User: The target is an RNA polymerase sigma factor, or one domain of it: MSRPNDVLGKSDAELVRLSLQNQDNFLFIVQRYETKLLRYIRRISGVSAEDAEDVLQEVFIKVYLKLNDFDPDLKFSSWIYRITHNQVISHYRRLKARPVGLALGENSQLIDSLISSLNLEADVELALLRADIYKVLNRLDEKYREVIVLKYFEDKNYREISDILKKPMGTVGTLLNKAKDKFRAEFERHKDIHVQFL

The starting design is a 90-residue minibinder: SDIEAVKDALNALKADTGEESQNRIEAAIKRVAGSLKGKGDKKGEAQAKEIVKKIKEFKANADGSNDERMIQIIHIAKLKRYLIFHLEAQ

Predicted structure:
Amino acid sequence: MSRPNDVLGKSDAELVRLSLQNQDNFLFIVQRYETKLLRYIRRISGVSAEDAEDVLQEVFIKVYLKLNDFDPDLKFSSWIYRITHNQVISHYRRLKARPVGLALGENSQLIDSLISSLNLEADVELALLRADIYKVLNRLDEKYREVIVLKYFEDKNYREISDILKKPMGTVGTLLNKAKDKFRAEFERHKDIHVQFL
Amino acid sequence: SDIEAVKDALNALKADTGEESQNRIEAAIKRVAGSLKGKGDKKGEAQAKEIVKKIKEFKANADGSNDERMIQIIHIAKLKRYLIFHLEAQ
């Protein structure tokens, strides 16, 4: 039974329903999410592409085995990101963190969105600013880095972040405000150090 | 190109795990392995051969549970990503 051409316009809810009816249809969920989740794993963990692929394999196995347990009150995207987040946390204890910059260097528009949301100075050289952003992100506590990555690099809203991290929306709002303040303070420290040594 | 051949073959496997699709995909990846051997790409050749090995294991596990067989396909999808990453890095 051929399904590749029929899935391009289908919602996540439809893909989940198809997968529950016939397990072979789970491969359409893999196709839709593998690139997004691989990118996310690398962004929040900084691990090599090979290590990120191992985490992603574990994620898809877990999603497949738990698909009947999917909570329909969640967006499926939030549910699969939650599983991915939890798998990264588990795997991170076995792997040393890598600088986030390797995972983030591919999309300057997301970096520009972060710069705008933080009211950073517009007259800074953009290439230096982007390198400094990665370094600053890697210096933040994990909880602050996670919410910045979800909000600005994975384009998640407050409700989605709340569902992904299993934190109340008020807590997400407080974490994002603190994360932006910590980022701004650390960025100014890093900018001064960078200028001093140039 | 070898990247396009790998993507097409493994996308077909994702869409259809039937024996006919498995045979087509195995043959396509064997041709990629031969091409990579001819170019002296030992790492790419080894990665392509590992995919062929896992496809053969999947075919041999026709009596396995649905869960076991889906896990095998997820592993093959990972190996596809490894090979594509290697080929794109060239």
């Amino acid at each position: 039974m051929s399904r590749p051409n029929d899935v391009l316009g289908k919602s996540d809810a439809e893909l989940v329903r198809l997968s529950l009816q016939n397990q072979d249809n789970f491969l359409f969920i893999v196709q839709r999410y593998e690139t997004k989740l691989l990118r996310y794993i690398r962004r929040i963990s900084g691990v090599s592409a090979e290590d990120a692929e191992d985490v992603l394999q574990e994620v898809f196995i877990k999603v497949y085995l738990k698909l009947n347990d999917f909570d329909p009150d969640l967006k499926f995207s939030s549910w699969i990101y939650r599983i991915t987040h939890n798998q990264v946390i588990s795997h991170y204890r076995r792997l040393k963190a890598r600088p986030v910059g390797l995972a983030l260097g591919e999309n300057s528009q997301l970096i520009d969105s972060l710069i705008s949301s933080l009211n950073l100075e517009a007259d800074v050289e953009l290439a230096l600013l982007r390198a400094d952003i990665y370094k600053v992100l890697n210096r933040l506590d994990e909880k602050y880095r996670e919410v910045i990555v979800l909000k600005y690099f994975e384009d998640k809203n407050y409700r989605e972040i709340s569902d992904i991290l299993k934190k109340p929306m008020g807590t997400v709002g407080t974490l994002l405000n603190k994360a932006k303040d910590k980022f701004r303070a650390e960025f100014e420290r890093h900018k001064d150090i960078h200028v001093q040594f140039l | 190109s070898d990247i396009e051949a790998v993507k097409d073959a493994l996308n077909a496997l994702k869409a259809d795990t039937g024996e006919e699709s498995q045979n087509r995909i195995e043959a396509a990846i064997k041709r990629v392995a031969g091409s990579l051997k001819g170019k002296g790409d030992k790492k790419g050749e080894a990665q392509a051969k590992e995919i062929v090995k896992k496809i053969k294991e999947f075919k041999a596990n026709a009596d396995g549970s649905n869960d076991e067989r889906m896990i095998q396909i997820i592993h093959i999808a990972k190996l596809k990503r490894y090979l594509i990453f290697h080929l794109e890095a060239q």

Where do they meet?

Model: All structures and outcomes here are computed predictions, untested by experiment. The binder lays its fourth helix across a helical face of the target. Binder Met70, Ile71, Ile73 and Ile74 cover a hydrophobic patch formed by target Phe26, Leu27, Phe60, Ile61 and Tyr64. Farther along, binder Lys78 and Arg81 meet an acidic region that includes target Glu53 and Asp54. From the first helix, binder Lys14 reaches target Glu34.

User: Say we engineer histidine 75 to aspartate and arginine 81 to histidine into the binder. Is the prediction gain, loss, or no real change in binding?

Model: His75 rests against target Gln57, and Arg81 forms a salt bridge with target Glu53. The prediction is a loss. The mutant has no reliable placement, but removing a positive charge and adding a negative one probably suits this acidic region poorly.

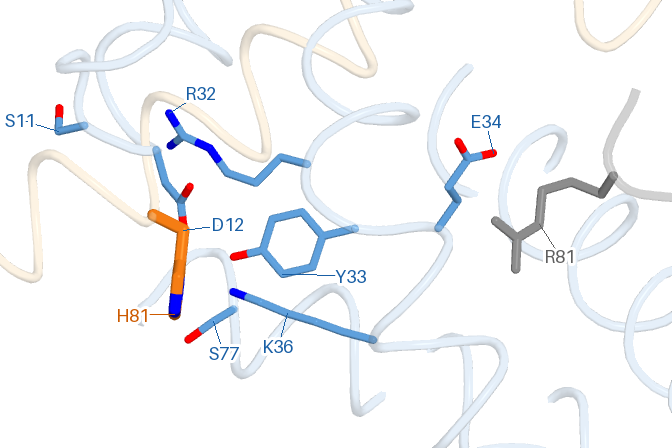
Arginine 81 to histidine, overlaid on the earlier pose near target Tyr33 and Glu34, with the old side chain gray, the new one orange and target residues blue. In every panel, a dashed line is a polar contact in that particular model; some don't hold up in repeat predictions, and the text doesn't count them.

User: After arginine 81 to lysine and phenylalanine 85 to proline, how well is this binder expected to bind?

Model: Arg81 pairs with target Glu53, while Phe85, a turn later, touches target Leu38 and Glu53. It is expected to bind less well than before. Its new contacts are uncertain. Lysine keeps the charge with a shorter reach, and proline tends to disrupt helices, so either could be responsible.

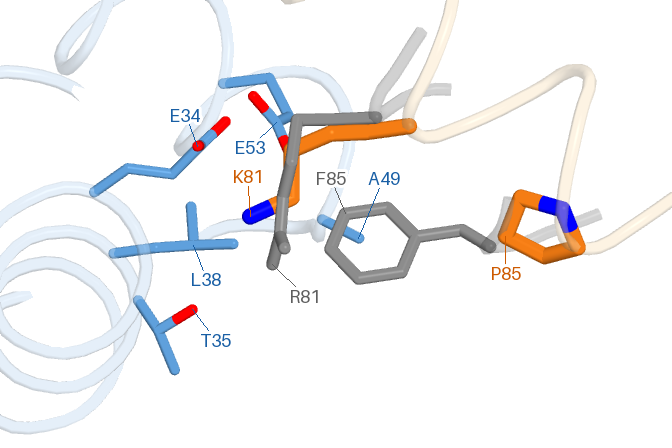
Arginine 81 to lysine and phenylalanine 85 to proline, with target Glu34, Leu38 and Glu53.

User: What is the expected affinity change for lysine 14 to arginine with phenylalanine 85 to histidine?

Model: Lys14 forms a salt bridge with target Glu34, and Phe85 lies against target Leu38 and Glu53. An increase is expected, making this mutant the running best. Arg14 gives up the bridge and only grazes target Asp24, while His85 hydrogen-bonds to target Glu53. A polar ring may suit that acidic neighbor better, though the two substitutions cannot be judged separately.

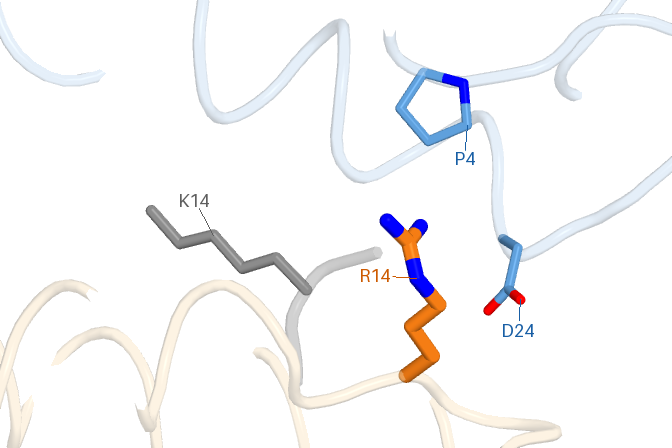
Lysine 14 to arginine, with the old binder overlaid on the new pose near target Pro4 and Asp24.

User: Is predicted binding lost with isoleucine 74 to valine and arginine 81 to glutamate?

Model: In the running best, Ile74 nestles among target Phe26, Gln57, Phe60 and Ile61, and Arg81 bridges target Glu34 and Glu53. Yes, predicted binding declines sharply. No dependable arrangement emerges. Valine may underfill the hydrophobic patch, and glutamate would face two like charges.

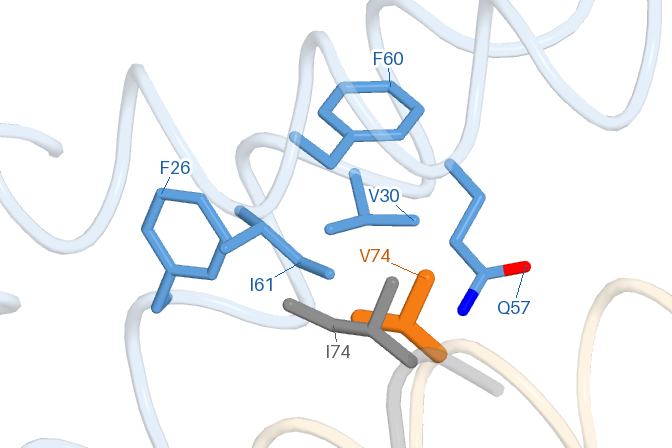
Isoleucine 74 to valine, overlaid on the earlier pose among target Phe26, Phe60 and Ile61.

User: Does aspartate 67 to tryptophan lose or gain modelled affinity relative to the running best?

Model: Asp67, early in the fourth helix, hydrogen-bonds to target Tyr64 and also touches target Leu65. The mutant loses a great deal of modelled affinity. Its position is uncertain, but tryptophan cannot accept a hydrogen bond as aspartate does and may be too bulky here.

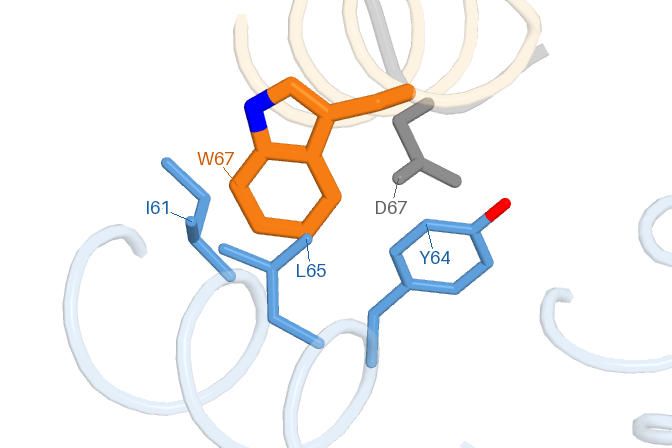
Aspartate 67 to tryptophan, overlaid on the earlier pose beside target Ile61, Tyr64 and Leu65.

User: How should asparagine 66 to isoleucine with isoleucine 71 to leucine rank against the running best?

Model: Asn66 touches target Gln23, and Ile71 touches target Ile61. In predicted binding it ranks far below, with no trustworthy contacts to inspect. Isoleucine removes a polar partner for the target's glutamine, and leucine's different branching may fit the patch less well.

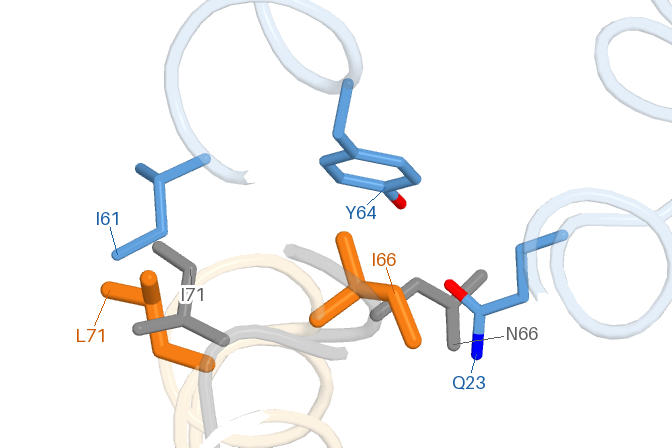
Asparagine 66 to isoleucine and isoleucine 71 to leucine, overlaid on the earlier pose with target Gln23, Ile61 and Tyr64.

User: Say we introduce arginine 81 to tyrosine and tyrosine 82 to histidine. Gain, loss, or no real change?

Model: Arg81 bridges target Glu34 and Glu53. Tyr82 lies against target Glu50 and Glu53, hydrogen-bonding to the former's backbone. A loss is predicted. Tyr81 hydrogen-bonds to target Glu34 and touches target Leu38 and Glu53, while His82 keeps the old neighbors but shifts its hydrogen bond to target Glu53. These contacts probably fail to make up for the salt bridges.

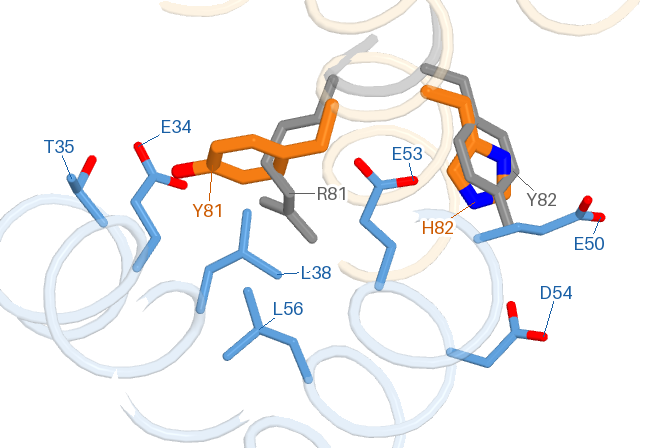
Arginine 81 to tyrosine and tyrosine 82 to histidine, with target Glu34, Leu38, Glu50 and Glu53.

User: After leucine 13 to tryptophan and arginine 81 to tyrosine, how well is the binder predicted to bind?

Model: Leu13, in the first helix, just brushes target Leu27, and Arg81 holds target Glu34 and Glu53. It is predicted to bind less well. Trp13 still only brushes that leucine, and Tyr81 again trades the salt bridges for a hydrogen bond to target Glu34. The missing charge is the likely cost.

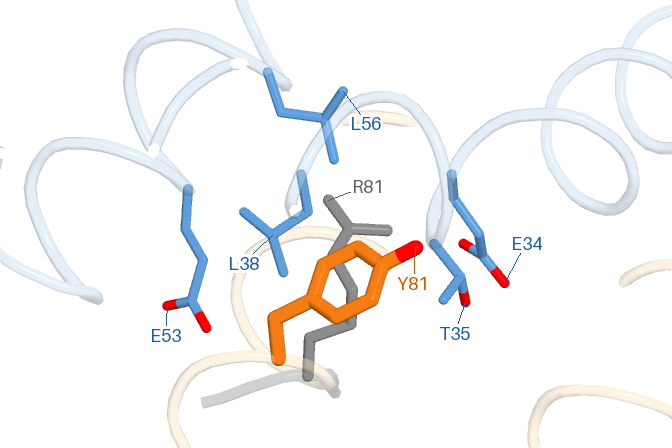
Arginine 81 to tyrosine, with target Glu34, Leu38 and Glu53.

User: What affinity change is expected for isoleucine 74 to histidine with tyrosine 82 to leucine?

Model: Ile74 sits among target Phe26, Gln57, Phe60 and Ile61, and Tyr82 meets target Glu50 and Glu53. A large decrease is expected, and the mutant's placement is unresolved. Histidine would put polar atoms into the hydrophobic patch, while leucine cannot make tyrosine's hydrogen bond to the target backbone. Both may contribute.

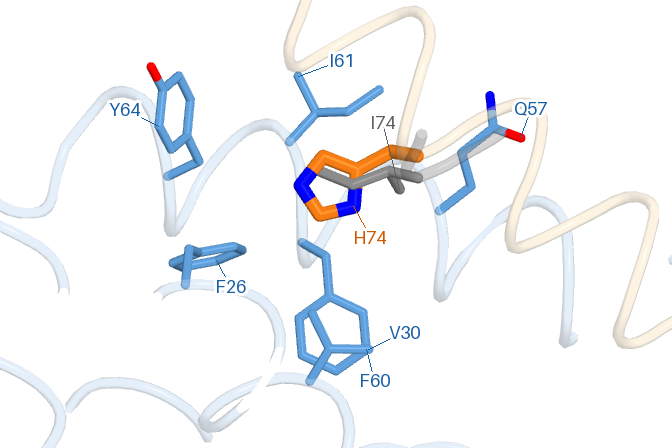
Isoleucine 74 to histidine, with target Phe26, Gln57, Phe60 and Ile61.

User: Is computed binding lost with isoleucine 29 to alanine and isoleucine 73 to leucine?

Model: Ile29, in the second helix, has no consistent contact with the target, and Ile73 leans on target Leu27. No, computed binding improves, and both substitutions join the running best. Ala29 likewise lacks a lasting contact, and Leu73 meets the same target leucine, so the contacts do not explain the gain.

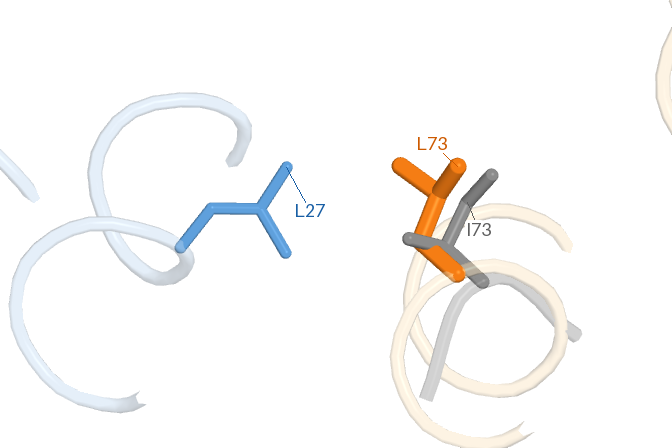
Isoleucine 73 to leucine, beside target Leu27.

User: Does asparagine 66 to tryptophan lose or gain predicted affinity?

Model: Asn66 lies against target Gln23. The mutant loses predicted affinity heavily and cannot be placed with confidence. Together with the earlier isoleucine mutant, this suggests that the position suits a small polar side chain.

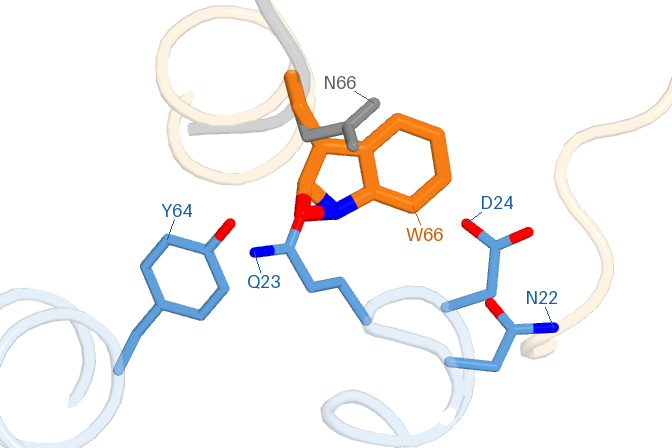
Asparagine 66 to tryptophan, with target Gln23, Asp24 and Tyr64.

User: Where does methionine 70 to histidine with lysine 78 to glutamine rank against the running best?

Model: Met70 spreads across target Gln23, Asp24, Phe26, Leu27 and Tyr64. Lys78 touches target Glu53, forms a salt bridge with target Asp54 and hydrogen-bonds to target Gln57. Predicted binding ranks far below the running best. The new geometry is unclear, but a rigid polar ring probably replaces flexible methionine poorly, and glutamine cannot keep the salt bridge.

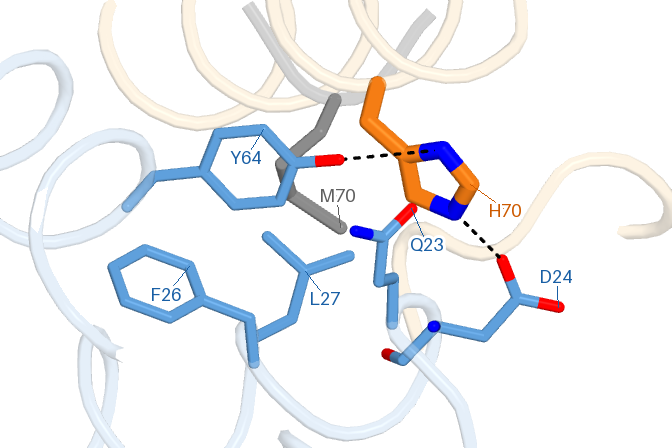
Methionine 70 to histidine, with target Phe26, Leu27 and Tyr64.

User: Say we try leucine 13 to tyrosine and methionine 70 to aspartate. Gain, loss, or no real change?

Model: Leu13 now makes no regular target contact, whereas Met70 covers target Phe26, Leu27 and Tyr64. A large loss is predicted, with no settled arrangement. Burying a negative charge in that patch, next to target Asp24, is a plausible cause, although the tyrosine could also matter.

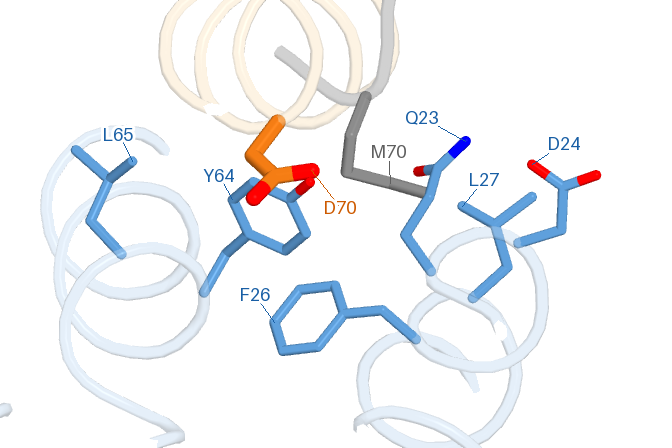
Methionine 70 to aspartate, overlaid on the earlier pose among target Asp24, Phe26, Leu27 and Tyr64.

User: After arginine 81 to serine alone, how does the binder fare?

Model: Arg81 lies against target Glu34 and Glu53, forming salt bridges with both. The mutant is expected to bind less well than before. Ser81 retains only a hydrogen bond to target Glu53. This substitution isolates the position and suggests that arginine's charge and reach are what make it useful.

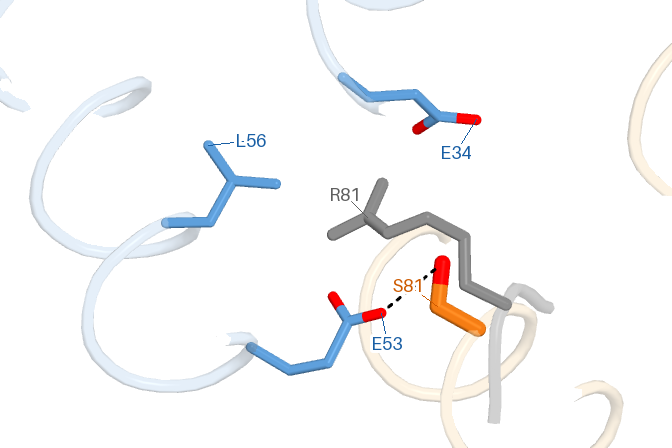
Arginine 81 to serine, with target Glu34, Glu53 and Leu56.

User: What is the expected affinity change for arginine 14 to tyrosine?

Model: In the running best, Arg14 rests on target Gln31. A large increase is expected, and this substitution is carried forward. Tyr14 lies across target Leu27, Val30 and Gln31 and hydrogen-bonds to target Glu34. The ring probably extends the hydrophobic interface while its hydroxyl finds a polar partner. Elsewhere, binder Asn66 gains a hydrogen bond to target Gln23, which binder Met70 no longer touches.

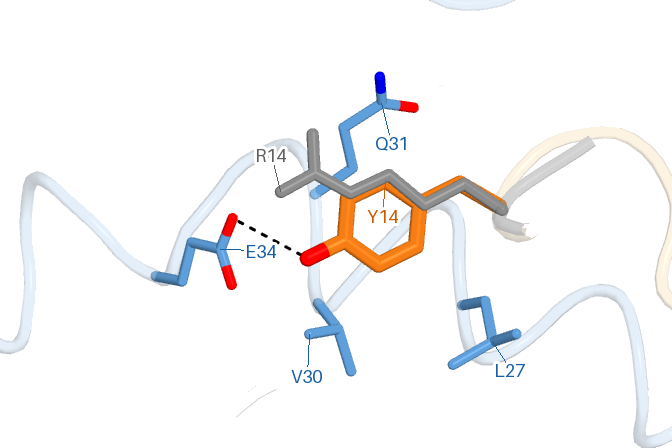
Arginine 14 to tyrosine, with target Leu27, Val30, Gln31 and Glu34.

User: Is modelled binding lost with tyrosine 14 to tryptophan and arginine 81 to isoleucine?

Model: Tyr14 covers target Leu27, Val30 and Gln31 and bonds to target Glu34, while Arg81 bridges target Glu34 and Glu53. Yes, modelled binding declines steeply, leaving no reliable pose. Isoleucine cannot form salt bridges, and tryptophan may not fit where tyrosine does, but their shares of the loss are unknown.

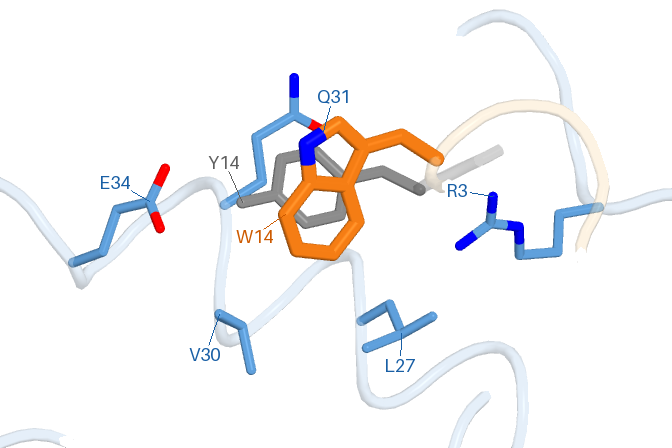
Tyrosine 14 to tryptophan, with target Leu27, Val30, Gln31 and Glu34.

User: Which design ranks best overall?

Model: The one carrying Tyr14, Ala29, Leu73 and His85, which is predicted to bind far better than the start and has a confidently modelled interface. Its sequence is: SDIEAVKDALNALYADTGEESQNRIEAAAKRVAGSLKGKGDKKGEAQAKEIVKKIKEFKANADGSNDERMIQLIHIAKLKRYLIHHLEAQ

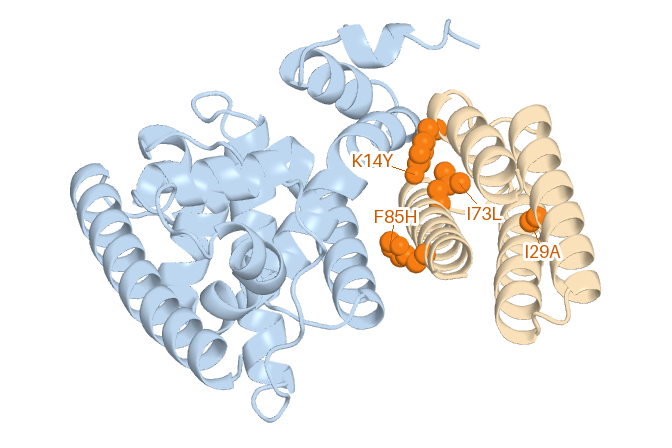
The final complex, with the target pale blue, the binder pale orange and side chains that differ from the start as orange spheres.

User: What does this target want from a binder?

Model: The predictions favor a hydrophobic center, with binder Met70, Ile71, Leu73 and Ile74 covering target Phe26, Leu27, Phe60, Ile61 and Tyr64. Beside it they favor tyrosine at binder position 14, the clearest single gain, which combines ring contact with a hydrogen bond.

At one end of the fourth helix, they favor small polar residues: Asn66 for target Gln23 and Asp67 for target Tyr64. Toward the other, they favor long, positive side chains, notably Arg81 between target Glu34 and Glu53. In the final model, binder Lys78 and Lys80 also pair with target Asp54 and Glu34, respectively, and binder Tyr82 lies against target Glu50 and Glu53.

The predictions argue against tryptophan at binder position 66 or 67 and against replacing Arg81. With less certainty, because those substitutions come in pairs, they also disfavor polar residues at 70 or 74, a smaller side chain at 74, added negative charge near the acidic region, and proline in the fourth helix.